# Minibinder changes against an outer-membrane lipoprotein carrier protein

The target is the outer-membrane lipoprotein carrier protein of a BD1-7 clade bacterium.

Target sequence: MYMSSASKLFVFASVSLATTVVHAGSTLKDLESTLGSYKSLESNFSQTTIGTDANVLQTLTGVIKMQKPGQLRWAAEDPFPQLIVSDGKTIWQYDEDLEQVVIQDYQKQIETLNFLQLLEKPTLISAQFVLVPDANDKATVTNTENGNSYRLAAADPASPIKKVSFTFSGDTLTSASFTDSLKQVTHIAFTNMTLNKPIDKTEFKFEIPDGVDVIHQQ

Starting binder: SETREAVRSLLVRFVRAGGPDAERIIEQRVGPPAAVRLRGAIAAERRGDARAVEDSVDEYLDGLTEERREKFLARLLSSRPFLDIVRRAR

Predicted complex (target, then binder):
């Protein structure tokens, strides 16, 4: 009495399917691991905010520099100069043309979720968001030859960020989008990105110019 | 000055008519420092204190030079949501 090879093949097929399901269930961890590998980031950015009527509300261009933990320089030039600097303890938000600066404790500023915190601390993604399928094909992650695109929705309906997406070329972030509580969509494109090159800490210092109106926010 | 009086009139009208989105509109088009400074005027309107609205707006504008008032006005006039609110409040 001989058992057929077909019986052994069914066992292997079952194991393969289980392995595929486990891998699909961990794709959010892949997103966190990729963003978590960024110790520092420098990039040009282009940012467009679109209102509920599909009108373009704002376009900003500039340079972002981030170095973990908590160091940030976000410098927009167009339509007018705006600068955000964090040294990990204090955040300065400087308007050069109006000669005004807001100063706040870093810990107070990060109490409200914003998009840059998802880059700074990617574990917030799995803590507060779930992957969502593409409406047309039920995939939660769009895979390409060169990288992935992830779409996420907030688990908490009170979240200040309702939806977010990330798109990569290989391990390099190329774009992101998010929907805020006003249903406005912001799309950010990143170009000339440099990852994990140490950034001089003087980039994360801010000296208040003479004659600037200083606003302390609590 | 002519610029100060024009900005004051528009900004008081905006604060009185701007509703729950007023601070966000200022932040998006002018920036965070102006939004924080004008938060008091917006809160005063929410509690119905017309004098405090005007006083807070005057305090903000008096902290700006004439050149900066002109830049501030130009940013406000470039905002579709700001203009929509001010026009409806006429």

Every structure and outcome here is a computed prediction, and none comes from measurement.

## Binder helices 5 and 2 near target F80

The first mutant is R75->V. In the starting design, which serves as the reference, R75 on binder helix 5 forms salt bridges with target D95 and D97 and rests against target F80 and L98. Predicted affinity falls sharply. The valine mutant cannot be placed reliably on the target, probably because a short, neutral side chain supplies neither arginine's reach nor its charge.

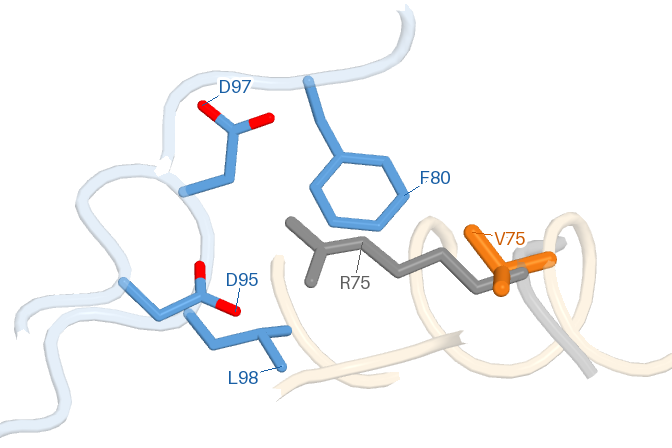
R75->V overlaid on the reference pose near target F80, D95, D97 and L98, with the old side chain gray, the new one orange and target residues blue. Only one of the repeated predictions is pictured each time, with dashes for its possible hydrogen bonds; some don't hold up in repeat predictions, and the text doesn't count them.

V30->F changes a helix 2 residue that only grazes target F80, D95 and L98. The predicted effect is negative. Phenylalanine retains just a faint contact with D95, so its extra bulk seems to find no useful hydrophobic surface.

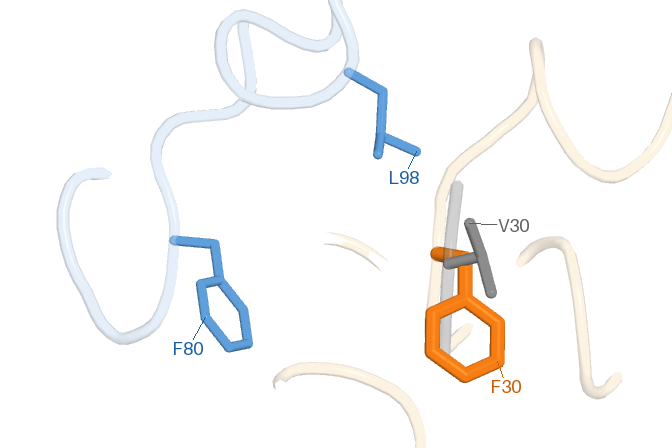
V30->F with target F80 and L98.

R75->M replaces the arginine that bridges to target D95 and D97 with a long, uncharged side chain. The modelled interface deteriorates badly. Methionine still lies against target F80 and L98, but the salt bridges vanish and the binder shifts. Binder D21 and R24 now meet target P160, while R24 loses its salt bridge to target D180. Hydrophobic contact alone appears insufficient at position 75.

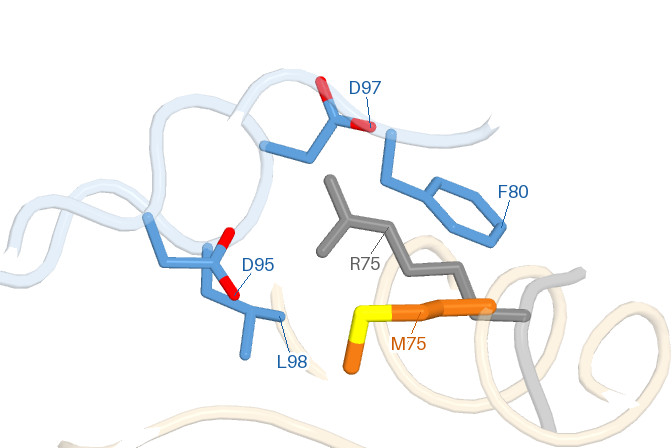
R75->M with target F80, D95, D97 and L98.

R29->H alters a helix 2 arginine in marginal contact with target L57, Q58 and F80. The change is predicted to boost binding, and this mutant becomes the reference. Histidine settles against L57, plausibly because a compact ring fits the leucine better than a long, flexible chain does.

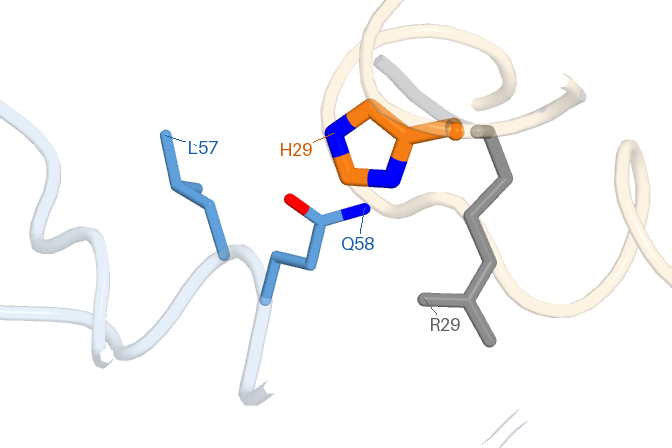
R29->H with target L57 and Q58.

## Helices 3, 6 and 5 against the target's strands and loops

P33->V changes a proline early in binder helix 3 that sits against target D95, Q100, V101 and V102. Predicted affinity falls. Valine keeps Q100 and V102 and reaches target I215, but the binder moves, separating its R24 from target L182 and its H29 from target L57. Proline's rigid ring may help set how this helix meets the strand.

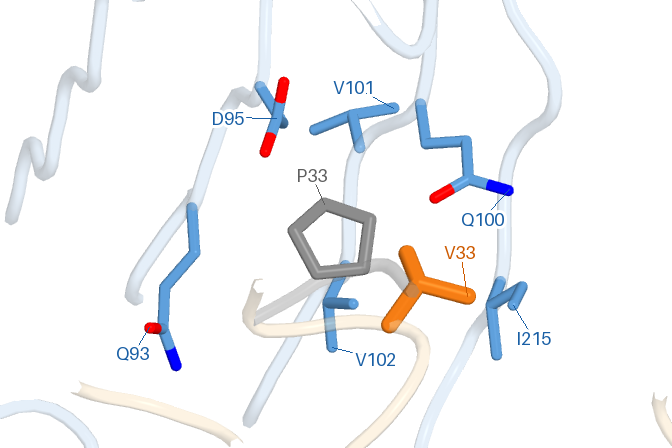
P33->V with target Q93, D95, Q100, V101, V102 and I215.

In R80->H, the original helix 6 arginine just brushes target N55. The modelled interface deteriorates. The new histidine contacts target L57, while in the shifted pose binder H29 leaves L57 for target T49, and binder D21 and R24 come off target L182. The new contacts apparently fail to repay the displaced ones.

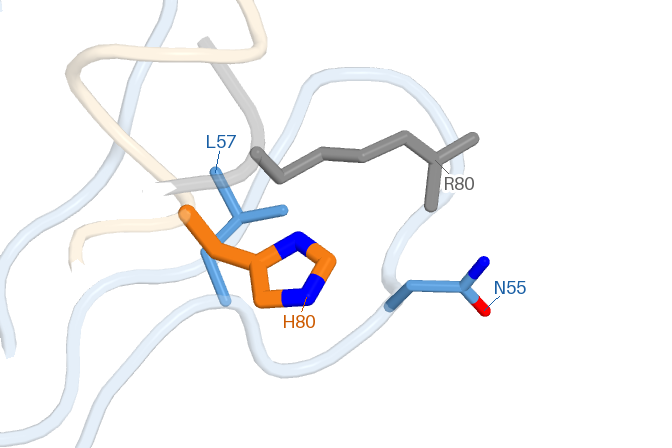
R80->H with target N55 and L57.

R75->Q puts a neutral amide in place of the arginine that engages target F80, D95, D97 and L98. This is predicted to diminish binding greatly. No dependable binding arrangement emerges, suggesting that hydrogen-bonding ability cannot stand in for a long, positive side chain beside the aspartates.

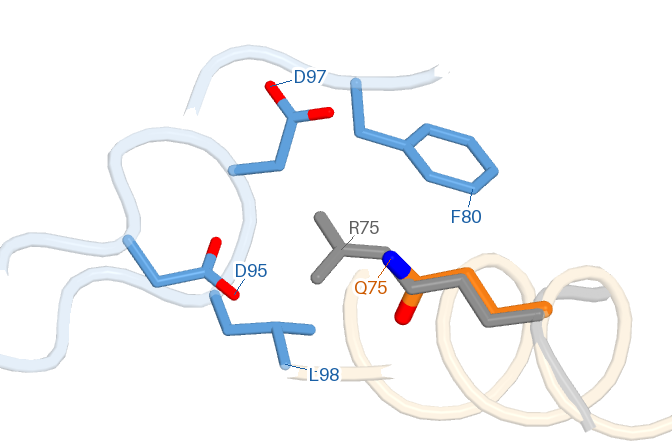
R75->Q superimposed on the reference pose, with target F80, D95, D97 and L98.

A34->I enlarges a helix 3 residue that makes only glancing contact with target Q100. The predicted effect is strongly negative. Isoleucine reaches target L98, but binder R24, H29 and P33 lose touch with target L182, L57 and V101, respectively. Binder D21 also comes close to the like-charged target D180. The branched side chain may be too bulky for the binder to seat as before.

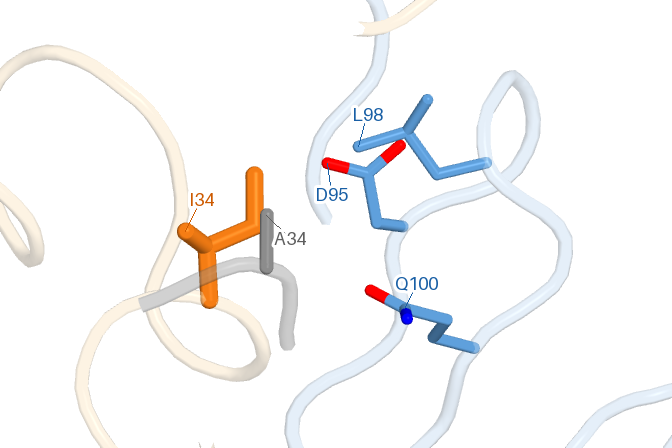
A34->I with target D95, L98 and Q100.

## The target's L182 loop and Q100 strand

D21->I changes a helix 2 aspartate lying against target L182. Predicted affinity rises, and the new reference carries I21 alongside H29. Isoleucine keeps the L182 contact, although binder P33 loses its contact with target D95. A hydrophobic side chain is likely a better partner for leucine, and it also removes a negative charge from the neighbourhood of target D180.

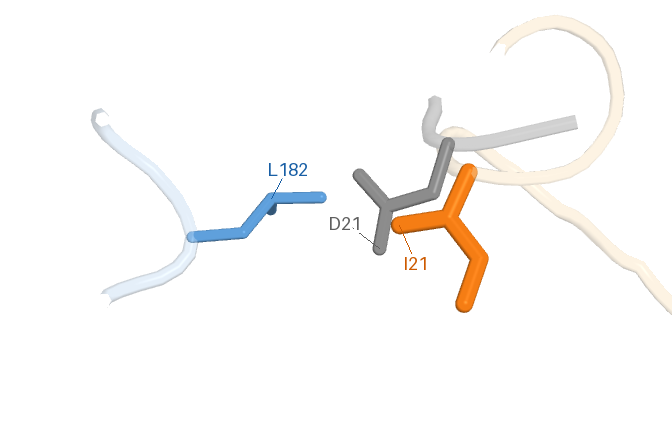
D21->I with target L182.

P33->K replaces the proline that now rests on target Q100, V101 and V102. The change is predicted to diminish binding severely. The mutant has no trustworthy placement on the target. A long, charged side chain probably fits poorly here, and proline's backbone constraint is gone too.

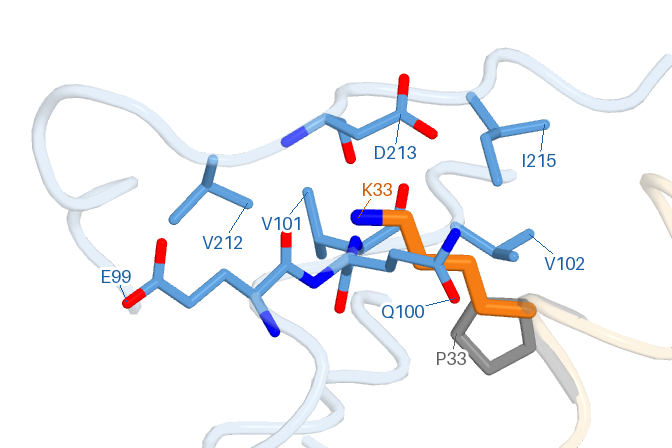
P33->K overlaid on the reference pose, with target E99, Q100, V101, V102, D213 and I215.

P33->I offers the same stretch of target, Q100 to V102, a branched hydrophobic residue instead of proline. Predicted affinity falls steeply. Isoleucine keeps all of proline's partners, though binder V36 loses target V102. These contacts hardly explain so large a drop, but together with valine and lysine the result suggests that proline's particular shape matters.

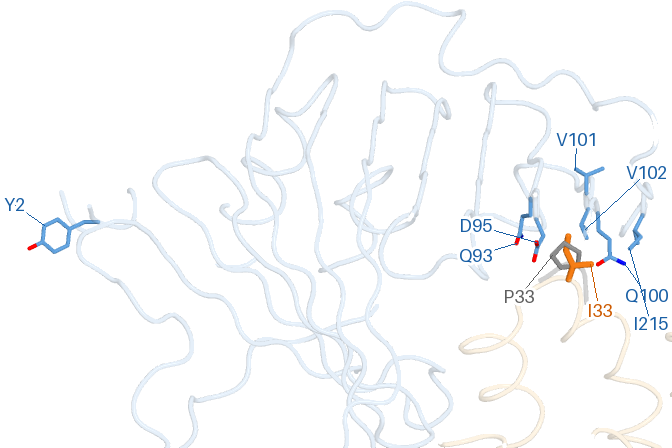
P33->I with target Q93, D95, Q100, V101, V102 and I215.

## The target's acidic residues and L57

R68->K alters a helix 5 arginine that lies against target L98 and E99, forms a salt bridge with E99 and hydrogen-bonds to the L98 backbone. The modelled interface improves, so K68 joins I21 and H29 in the reference. Lysine preserves the packing and the salt bridge but gives up the hydrogen bond. That bond seems dispensable, although the contacts do not reveal why lysine is preferred.

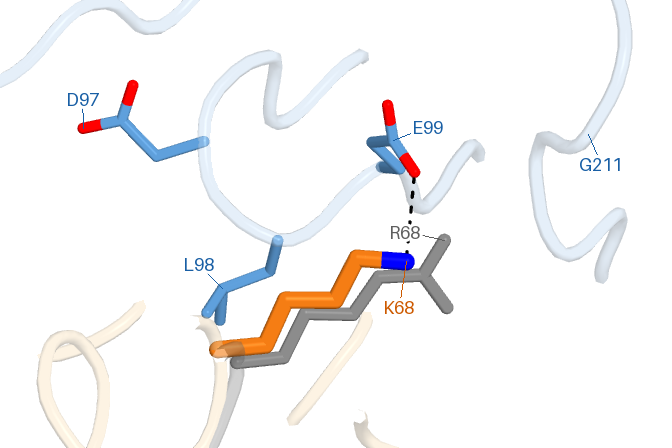
R68->K with target D97, L98 and E99.

H29->M exchanges the ring resting against target L57 for a flexible, nonpolar chain. The predicted effect is negative, and large. Methionine only skims target L57, Q58 and F80, much as the original arginine did. This supports the idea that the site favors histidine's compact ring over a flexible chain.

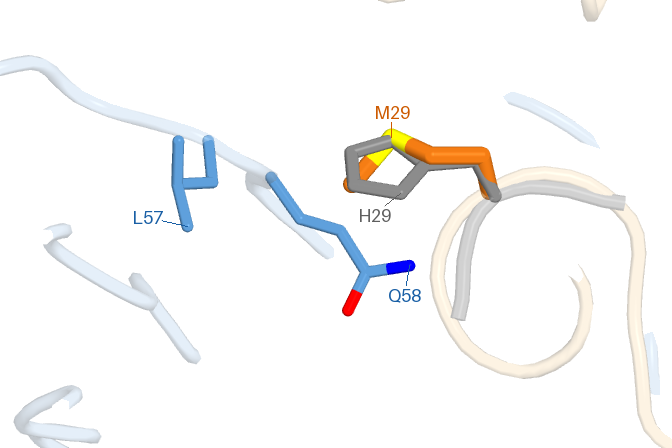
H29->M with target L57 and Q58.

R75->A cuts the arginine spanning target F80, D95, D97 and L98 down to a methyl group. Predicted affinity falls a long way. Alanine makes no lasting contact with the target. A backbone hydrogen bond appears between binder V30 and target Q82, but seems to be little compensation for the lost salt bridges and packing.

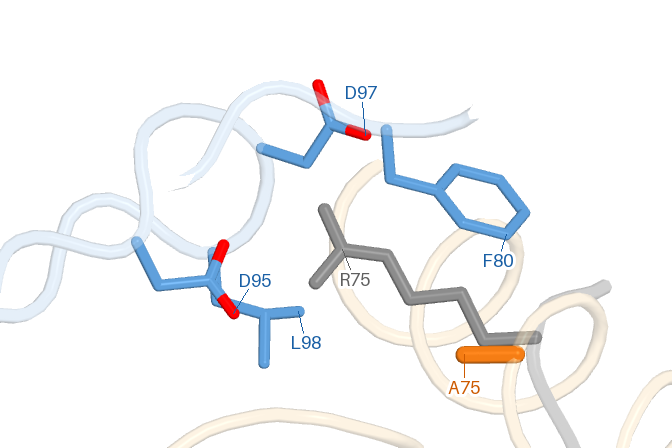
R75->A with target F80, D95, D97 and L98.

R37->Y changes a helix 3 arginine that forms a salt bridge with target D213 and leans on target I215. The modelled interface deteriorates markedly. Tyrosine retains I215 but loses the salt bridge, and binder Q28, H29 and R80 part from target Q184, L57 and N55, respectively. The charge pair may help hold the wider interface in position.

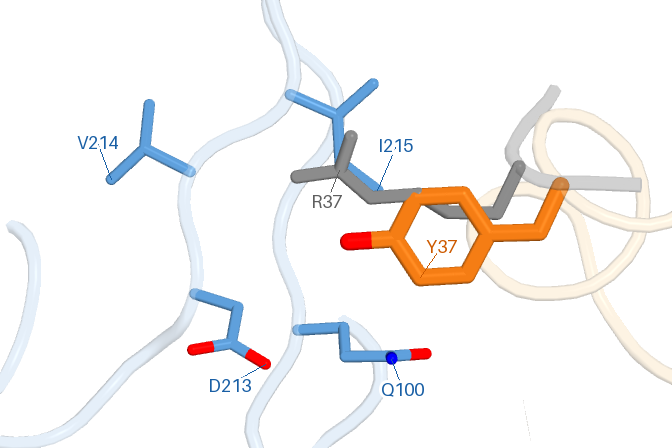
R37->Y with target Q100, D213, V214 and I215.

K68->E reverses the charge of the lysine that contacts target L98 and pairs with target E99. This is predicted to diminish binding substantially. Glutamate touches the same residues but now places a negative charge beside E99. Since arginine and lysine both form the salt bridge, trading attraction for repulsion is the likely cause.

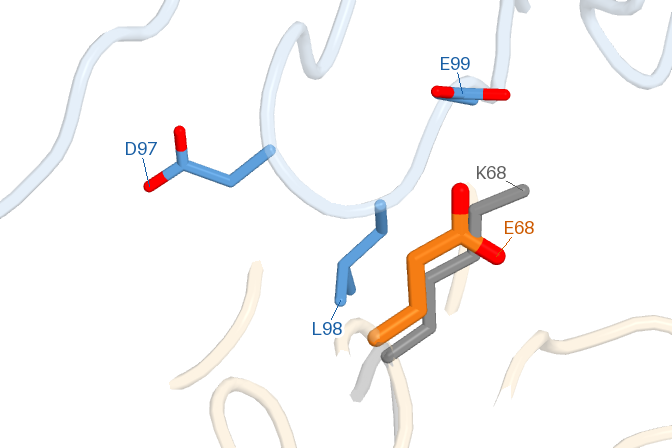
K68->E with target D97, L98 and E99.

R75->F substitutes an aromatic ring for the arginine that contacts target F80 and L98 and bridges to target D95 and D97. The predicted effect is heavily negative. The mutant finds no convincing position on the target. Like valine, methionine, glutamine and alanine, phenylalanine lacks the positive charge that the aspartates appear to require.

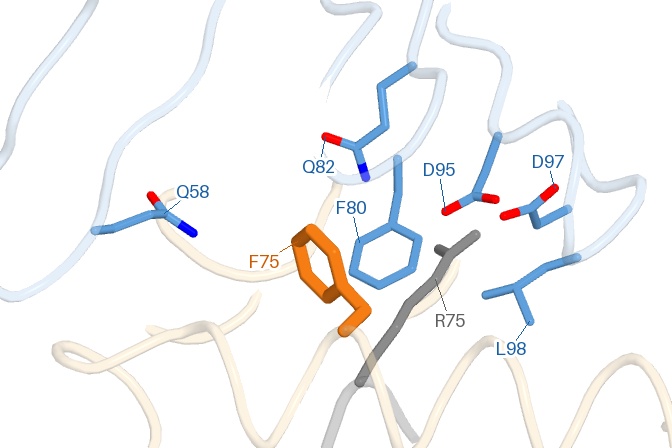
R75->F superimposed on the reference pose, with target Q58, F80, Q82, D95, D97 and L98.

## The interface as a whole

The best design is D21->I + R29->H + R68->K. Its predicted binding is far better than that of the starting design, and its interface is modelled with confidence.

Final binder: SETREAVRSLLVRFVRAGGPIAERIIEQHVGPPAAVRLRGAIAAERRGDARAVEDSVDEYLDGLTEEKREKFLARLLSSRPFLDIVRRAR

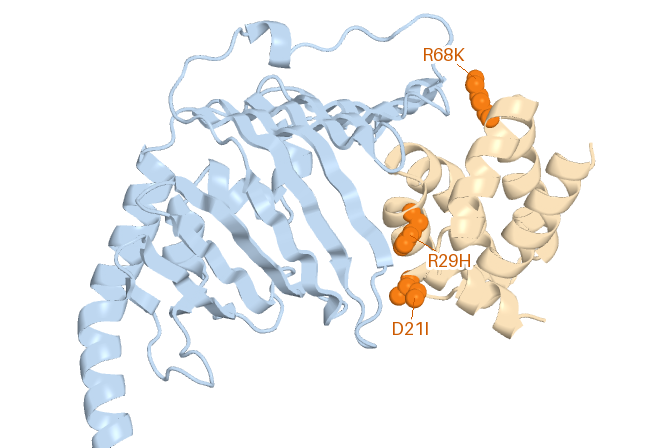
The final complex, with the target pale blue, the binder pale orange and the side chains that differ from the start as orange spheres.

The predictions favor positive binder side chains opposite the target's acidic residues. R75 serves target D95 and D97 while also covering F80 and L98, and every neutral replacement tried is predicted to be very costly. Binder position 68 favors lysine over arginine beside target E99, and position 37 favors arginine over tyrosine beside target D213.

Elsewhere, the predictions favor a close fit: isoleucine at binder position 21 against target L182, histidine at 29 against target L57, and proline at 33 against target Q100 to V102. Other modelled contacts were never varied, so their importance is untested. They include binder R24 with target D180 and L182, Q28 with target Q58 and Q184, P32 with target Q93, V36 with target V102 and I215, K71 with target D97, and F72 with target L98.

The predictions argue against removing the tested charge pairs, placing an acid beside target E99, replacing binder P33, or adding bulk at binder positions 30 and 34. They also disfavor gaining a local contact at the expense of established ones, as happens with isoleucine at 34 and histidine at 80.